# Side-chain replacements in a minibinder against a fatty acyl-CoA reductase

The starting design was an 88-residue minibinder, modelled with a strand and two flanking helices against a fatty acyl-CoA reductase sequence from the Klebsiella/Raoultella group. All structures and binding outcomes here came from computation, not experiment.

Target sequence: MLKGKRAVITGGGGGFGQALSVWLAREGVEVDFCARRANDIQKTCSIISAEGGIAKGYICDLTQPESLSQFSSQLLTSDKPIDILILNAAHGYPER

Starting design: MSREALELFRLAVAGRREGKDGIVLLFFVRAEGDDFAVSVEPNPAPDPSDDELRALLERHFDEDAEPLPPEEVNARIIDQIRRAYAAQ

Here is the predicted structure of the unmutated complex.
């Protein structure tokens, strides 16, 4: 049962990340996602809110380590556990 | 990037403290030209060491996953989520 679960999605402001964020929210999942641009965050949040879903977007540039660390710290302001983590914009473990 | 991915992973795993269902799904999406390789790690071990986390990430990075077009990536992720949470 997905209702009441928490998902974190990197890169949820557009493309398939946005579509996936919307789908999860329709299933009753609370979605935290990041995107580089506030406008992209606003778009995804507006779509989800219009359907009664819950989402919060965070500005994050995944190419910048400080930005990703800030995103992680912001996620900790909630004590709700993360059930689904989608590392959408990651290049994997190895170095550049 | 890999250190920051470990930080997000630790955050997700830390949330599995209760005797409730504790299912955690991690999806790794990597670009392969215009397509994407997707892998999933369901229910990783609670409280893994840094070495165990690194080995897990390396396994998924090196996994021989078939690249998929963007619309099929979502279908794959959705199917995996439904399977994990459909058990009753």
């Amino acid at each position: 049962m997905l209702k009441g679960k928490r998902a974190v999605i990197t890169g949820g402001g557009g493309g398939f990340g946005q579509a996936l964020s919307v789908w999860l929210a329709r299933e009753g999942v609370e979605v935290d996602f990041c995107a580089r641009r506030a406008n992209d965050i606003q778009k995804t949040c507006s779509i989800i809110s219009a359907e009664g879903g819950i989402a919060k977007g965070y500005i994050c540039d995944l190419t910048q380590p400080e930005s990703l660390s800030q995103f992680s710290s912001q996620l900790l302001t909630s004590d709700k556990p993360i059930d689904i983590l989608i590392l959408n914009a990651a290049h994997g473990y190895p170095e550049r | 990037m890999s250190r920051e991915a470990l930080e997000l992973f630790r955050l997700a795993v830390a949330g599995r403290r209760e005797g409730k269902d504790g299912i955690v799904l991690l999806f790794f999406v990597r670009a392969e030209g215009d397509d994407f390789a997707v892998s999933v790690e369901p229910n990783p071990a609670p409280d893994p060491s840094d070495d165990e986390l690194r080995a897990l990430l390396e396994r998924h990075f090196d996994e021989d996953a078939e690249p998929l077009p963007p619309e099929e990536v979502n279908a794959r992720i959705i199917d995996q989520i439904r399977r994990a949470y459909a058990a009753q």

The binder's first strand paired with the target through backbone hydrogen bonds to target Asp83, Leu85 and Leu87. Its first helix lay along the target helix containing Leu68, Ser72 and Leu75, while its third helix covered target Phe16, Leu20 and Trp23.

Each candidate carried one binder replacement and was compared with the working design, meaning the best so far, initially the starting design.

## Phe27Tyr

Binder Phe27, in the paired strand, rested against target Ile84 and Ile86 and formed backbone hydrogen bonds with Leu85 and Leu87. Tyrosine ranked far lower, and no reliable binding pose emerged. Its added hydroxyl was probably costly to bury among hydrophobic side chains.

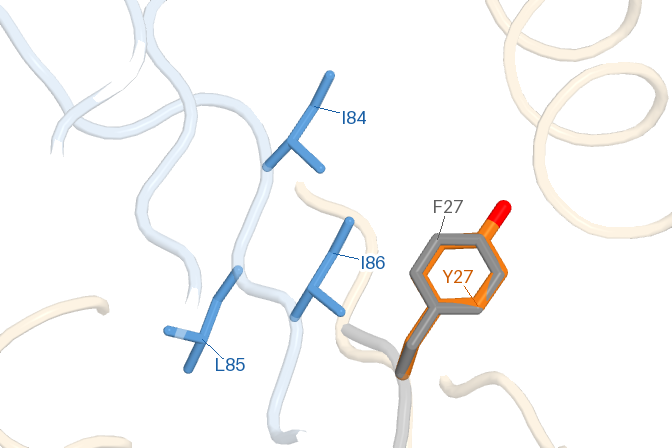
Phe27Tyr, with the old side chain in gray, the new one in orange and target Ile84, Leu85 and Ile86 in blue. Here and below, any dashes link polar atoms that lie close in one sampled model; the text goes by what most predictions agree on, which may be fewer bonds.

## Val29Leu

Further along the strand, binder Val29 touched target Phe16 and Asn88, its backbone bonded to Leu87. The leucine candidate ranked lower and could not be placed with confidence. Valine branches next to the backbone and favors strands, so the longer leucine may have fitted less well.

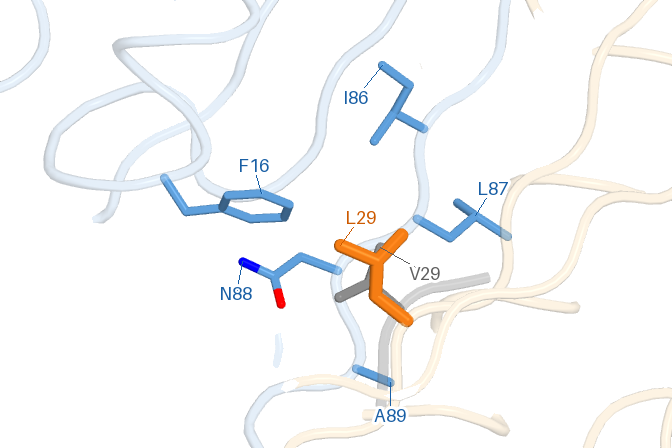
Val29Leu beside target Phe16, Leu87 and Asn88.

## Ala12Trp

Ala12, in the binder's first helix, contacted target Ile82 and Leu85. Tryptophan left the ranking about level and was not kept. It met the same partners, with small contact changes earlier in the helix, suggesting room for bulk but little reward for it.

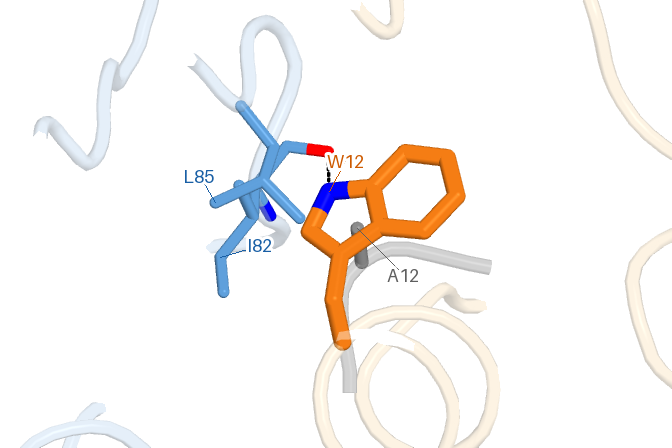
Ala12Trp with target Ile82 and Leu85.

## Ile78Tyr

In the third helix, binder Ile78 leaned on target Trp23. Replacing it with tyrosine was expected to reduce affinity. The resulting pose was uncertain, but a rigid aromatic ring may have fitted against the tryptophan less easily than a compact aliphatic group.

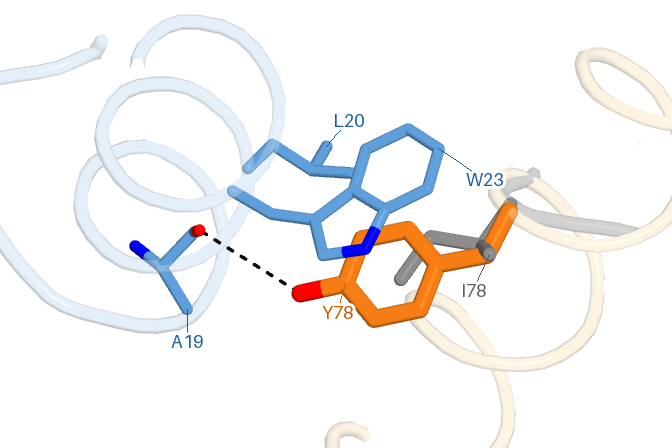
Ile78Tyr near target Ala19, Leu20 and Trp23.

## Leu25Trp

Binder Leu25 joined the strand pairing through backbone hydrogen bonds to target Asp83 and Leu85. With tryptophan there, the candidate ranked lower and lacked a dependable pose. Although those bonds did not involve the side chain, a large ring could have disturbed the packing that aligned the strand.

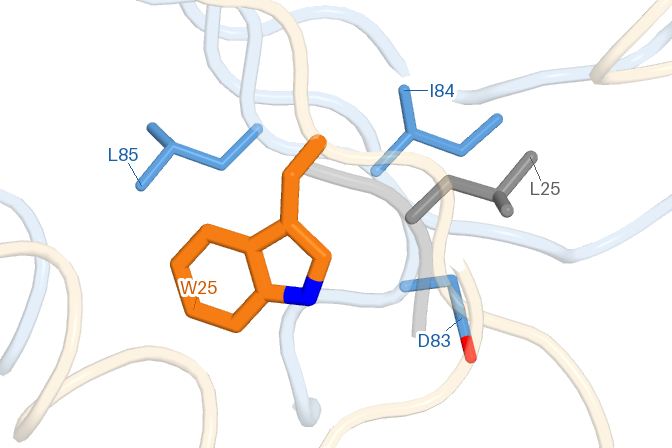
Leu25Trp laid onto the earlier design's pose, beside target Asp83, Ile84 and Leu85.

## Ile81Pro

Ile81, in the binder's third helix, nestled among target Leu2, Trp23 and Ile84. Proline was expected to reduce affinity sharply, and no convincing complex was found. Lacking a backbone amide hydrogen, it probably disrupted the helix as well as removing hydrophobic bulk.

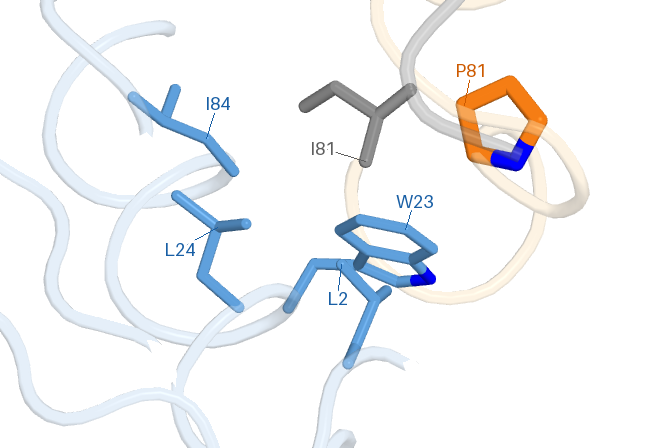
Ile81Pro laid onto the earlier design's pose, with target Leu2, Trp23, Leu24 and Ile84.

## Glu4Ala

Binder Glu4 lay against target Pro65 and Leu68, early in the binder's first helix. The alanine candidate ranked higher and became the working design. Ala4 retained the contact with target Leu68. A small, uncharged, helix-favoring residue plausibly suited this nonpolar patch better than a long, charged one.

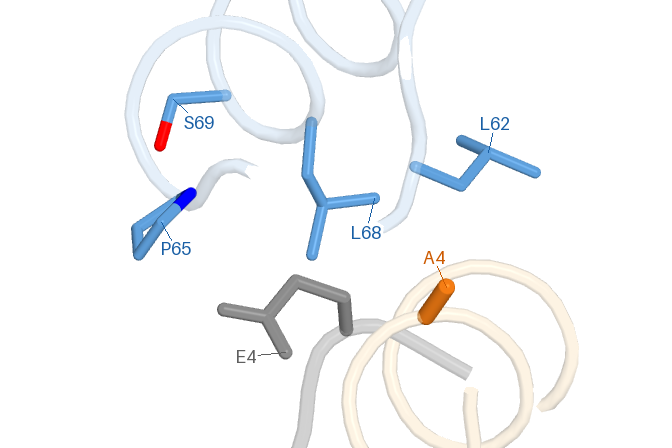
Glu4Ala near target Leu62, Pro65, Leu68 and Ser69.

## Phe9Ala

Binder Phe9 only grazed target Leu85. Trimming it to alanine gave a candidate that ranked far lower, with no trustworthy pose. So slight a contact did not explain the loss; the ring may instead have supported the binder's own fold.

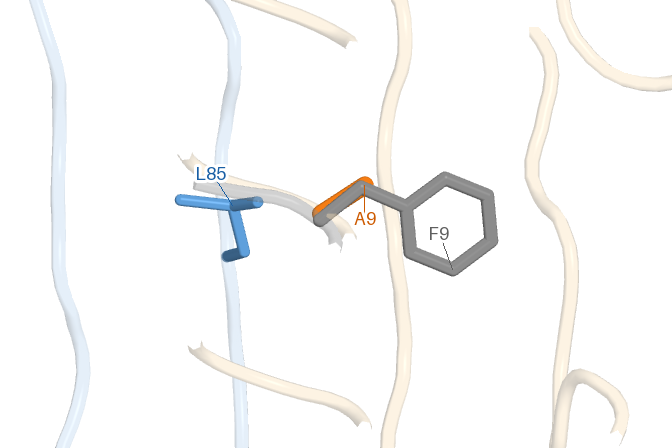
Phe9Ala with target Leu85.

## Phe61Val

From the binder's second helix, Phe61 reached target Tyr93. Valine ranked lower. It touched target Pro94 instead, while binder Glu7 and Asn74 gained contacts with target Ser72 and Leu20, respectively. These apparently did not make up for the lost packing between aromatic rings.

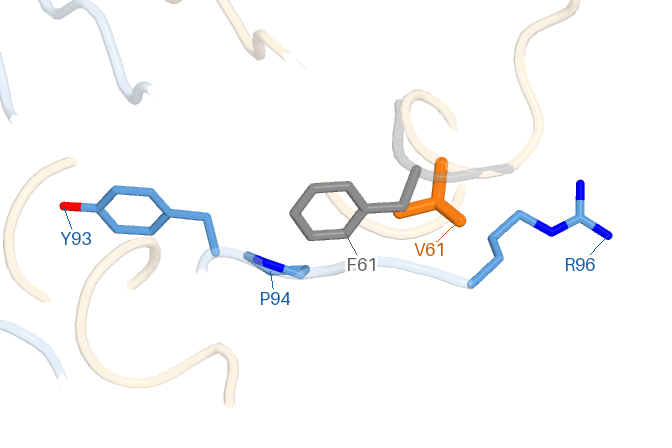
Phe61Val beside target Tyr93, Pro94 and Arg96.

## Ala4Arg

Binder Ala4, in contact with target Leu68, was next replaced with arginine. This was expected to reduce affinity greatly, and the binder's placement became uncertain. Alanine had now outranked long side chains of either charge, suggesting a preference for something small and neutral.

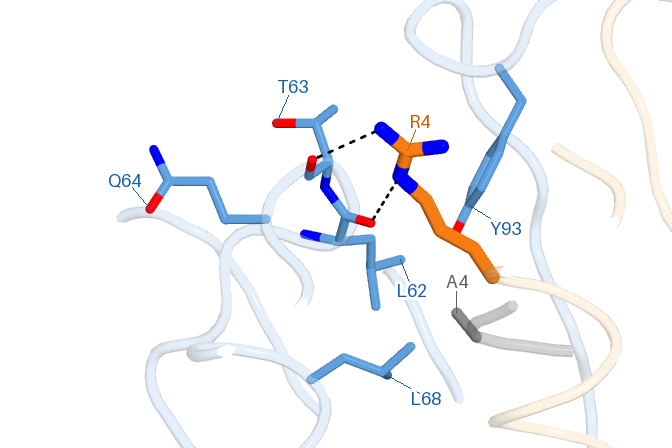
Ala4Arg among target Leu62, Gln64, Leu68 and Tyr93.

## Arg30Ala

Arg30, on the binder's first strand, sat near the similarly positive target Arg96. Alanine ranked about the same and was not carried forward. It brushed target Ala89, and binder Asn74 gained contact with target Leu20. Any repulsion relieved was perhaps weak, as is common between solvent-exposed charges.

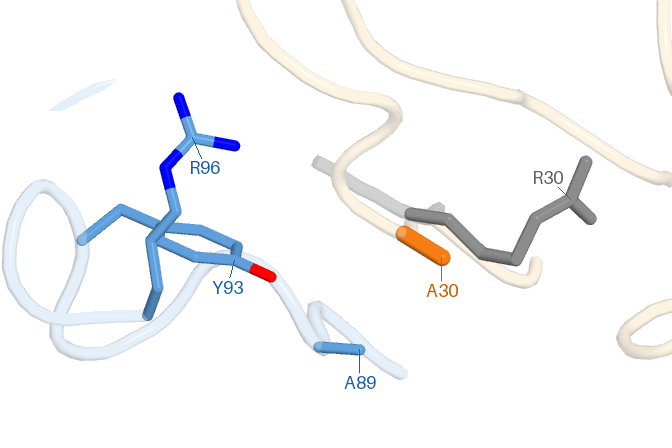
Arg30Ala near target Ala89, Tyr93 and Arg96.

## Leu8Ile

In the working design, binder Leu8 fitted against target Phe71, Leu85 and Leu87. Its isomer isoleucine ranked far lower. Of those partners only Leu85 remained, and the pose shifted, separating binder Leu11 from target Leu75 and binder Val73 from target Phe16. Side-chain shape seemed to matter here beyond hydrophobicity alone.

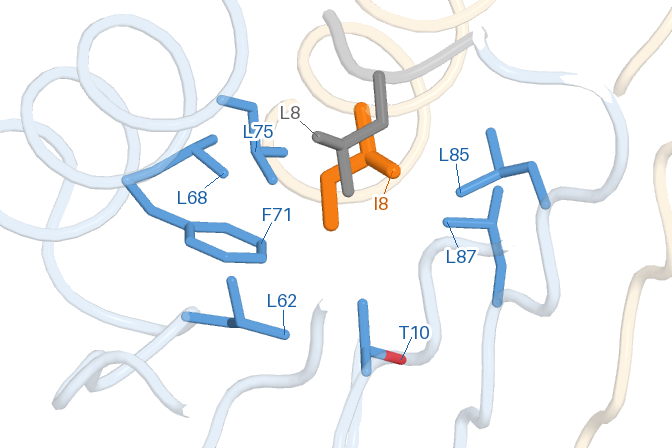
Leu8Ile among target Leu68, Phe71, Leu75, Leu85 and Leu87.

## Ala5Leu

Binder Ala5 made only glancing contact with target Leu87. Leucine was expected to enhance affinity greatly, and it joined Ala4 in the working design.

Leu5 reached target Leu68, Leu87 and Tyr93, probably filling a hydrophobic space that alanine had left open. Binder Ser2, Ala4 and Asn74 also gained contacts with target Pro94, Pro65 and Leu20, respectively, although binder Leu8 lost target Phe71.

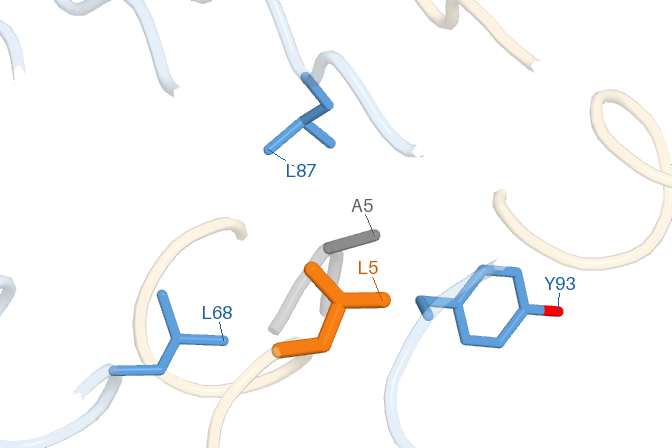
Ala5Leu with target Leu68, Leu87 and Tyr93.

## Leu11Met

Binder Leu11 spanned target Ser72, Leu75, Leu76 and Ile82. The methionine candidate ranked far lower. It kept all those partners except Ile82, while binder Arg17 gained a hydrogen bond to the target Gly4 backbone and binder Phe61 met target Arg96. A flexible, unbranched chain may have filled the site less snugly.

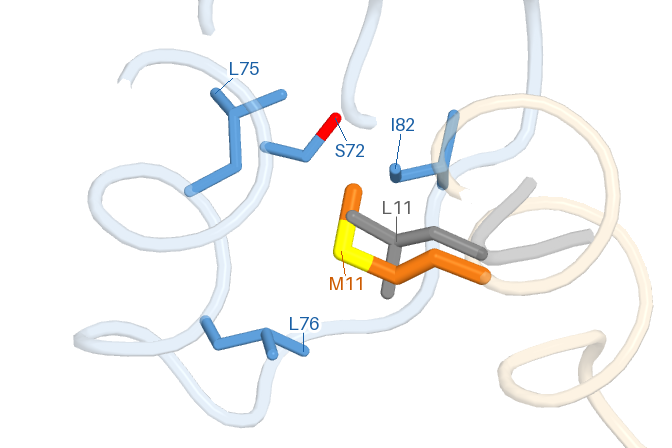
Leu11Met beside target Ser72, Leu75, Leu76 and Ile82.

## Met1Trp

At the binder's amino terminus, Met1 skimmed target Glu95 and Arg96. Tryptophan left predicted affinity essentially unchanged, so methionine stayed. The ring contacted target Tyr93, but binder Ser2 lost target Pro94, and the gain and loss may have cancelled.

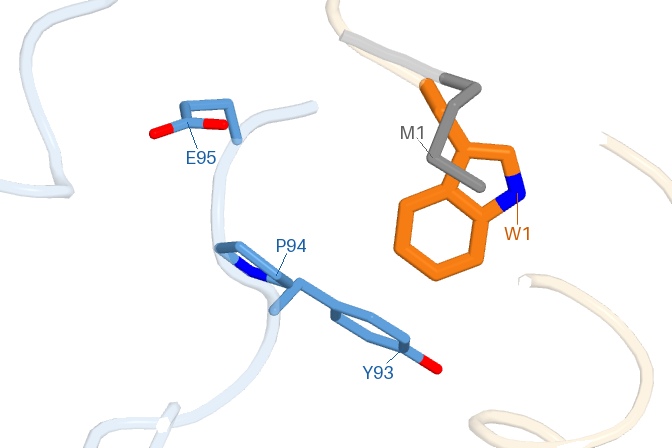
Met1Trp near target Tyr93, Pro94 and Glu95.

## Ile78Trp

Binder Ile78 now touched both Leu20 and Trp23 of the target. With tryptophan in its place, the candidate ranked far lower and had no well-defined pose. Together with the tyrosine result, this suggested that large aromatic rings crowded the position.

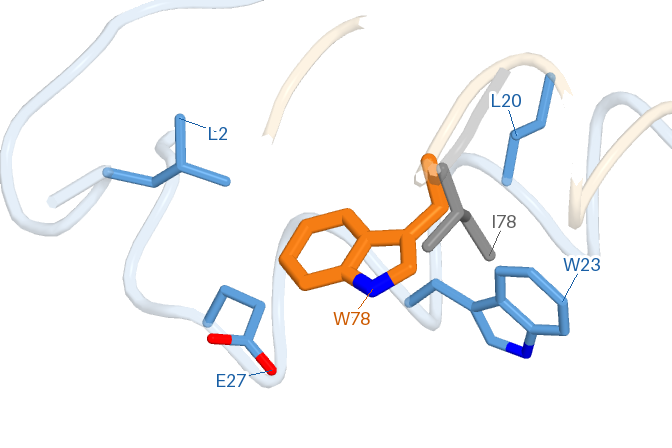
Ile78Trp with target Leu2, Leu20, Trp23 and Glu27.

## Arg17Trp

Arg17, in a binder loop, formed a salt bridge with target Asp83 and touched Pro81, close to the target's positive Lys5 and Lys80. Tryptophan was expected to reduce affinity substantially. It found no lasting target contact; binder Leu8 also traded target Leu85 for Phe71, and binder Leu11 lost target Ile82. The salt bridge had probably helped seat this region despite the neighboring lysines.

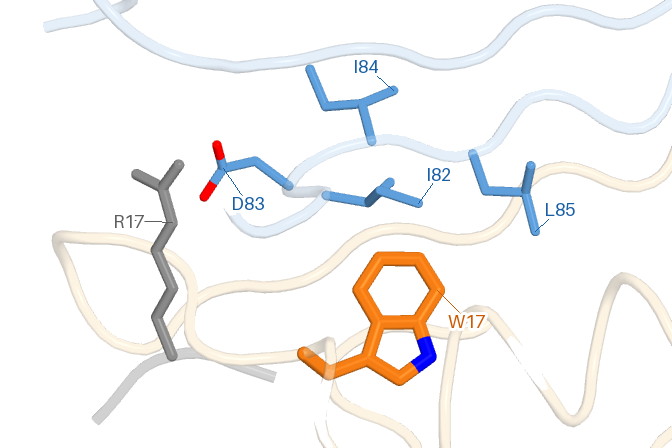
Arg17Trp, with the old binder laid onto the new pose, beside target Ile82, Asp83, Ile84 and Leu85.

## Val24Phe

Just before the paired strand, binder Val24 lightly touched target Ile82 and Asp83. Phenylalanine ranked lower. Yet it lay against both residues and target Leu85, and binder Leu26 gained target Leu87, so the contacts did not account for the result.

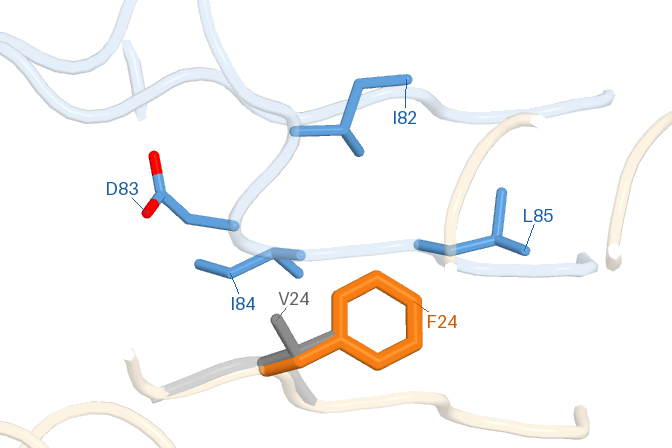
Val24Phe near target Ile82, Asp83 and Leu85.

## Ser2Lys

Binder Ser2 rested on target Pro94. A lysine there ranked far lower. It left the proline to contact target Arg96 and hydrogen-bond to its backbone, while binder Met1 reached target Thr63 and binder Phe61 met target Arg96. Bringing positive side chains together may have been costly, though the contacts gave no clear explanation.

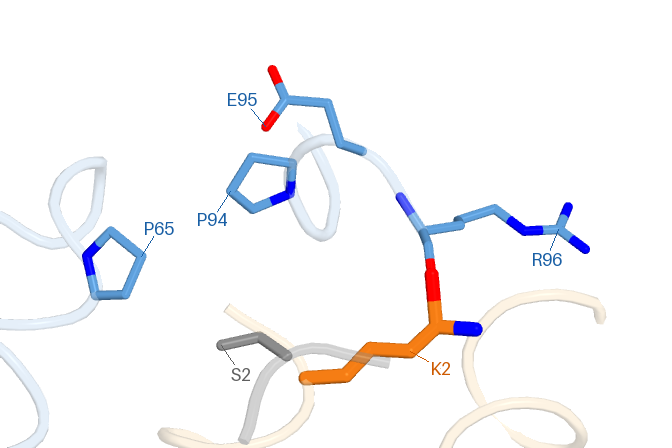
Ser2Lys with target Pro65, Pro94, Glu95 and Arg96.

## The final design

The best design overall combined Glu4Ala and Ala5Leu. It ranked far higher than the start, with a confidently predicted interface.

Final sequence: MSRALLELFRLAVAGRREGKDGIVLLFFVRAEGDDFAVSVEPNPAPDPSDDELRALLERHFDEDAEPLPPEEVNARIIDQIRRAYAAQ

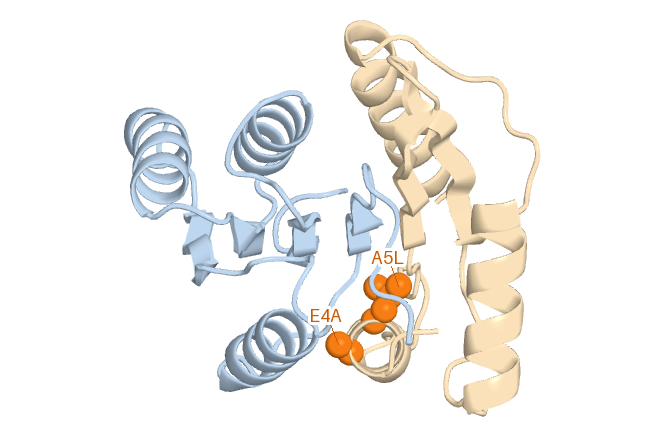
The whole final complex, with the target in pale blue, the binder in pale orange and the Glu4Ala and Ala5Leu side chains as orange spheres.

## What this target wanted from a binder

The predictions favored a paired strand flanked by closely fitted hydrophobic side chains. Binder Leu25, Phe27 and Val29 supplied backbone hydrogen bonds along target Asp83 to Ala89, and each outranked the larger residue tried in its place.

In the binder's first helix, they favored a small, neutral residue at position 4 and a leucine at position 5 to reach target Leu68, Leu87 and Tyr93. Leucine was also preferred at binder positions 8 and 11, even over close chemical relatives. In the third helix, aliphatic Ile78 and Ile81 suited the surface around target Trp23. Elsewhere on the binder, the predictions supported keeping aromatic Phe9 and Phe61, along with Arg17 opposite target Asp83.

The binder changes they disfavored included long charged side chains at position 4, lysine at 2, proline at 81 and bulky rings at 17, 24, 25 or 78. Extra contact alone did not ensure higher predicted affinity: added bulk helped only at position 5, where a nonpolar side chain appeared to match an unfilled nonpolar site.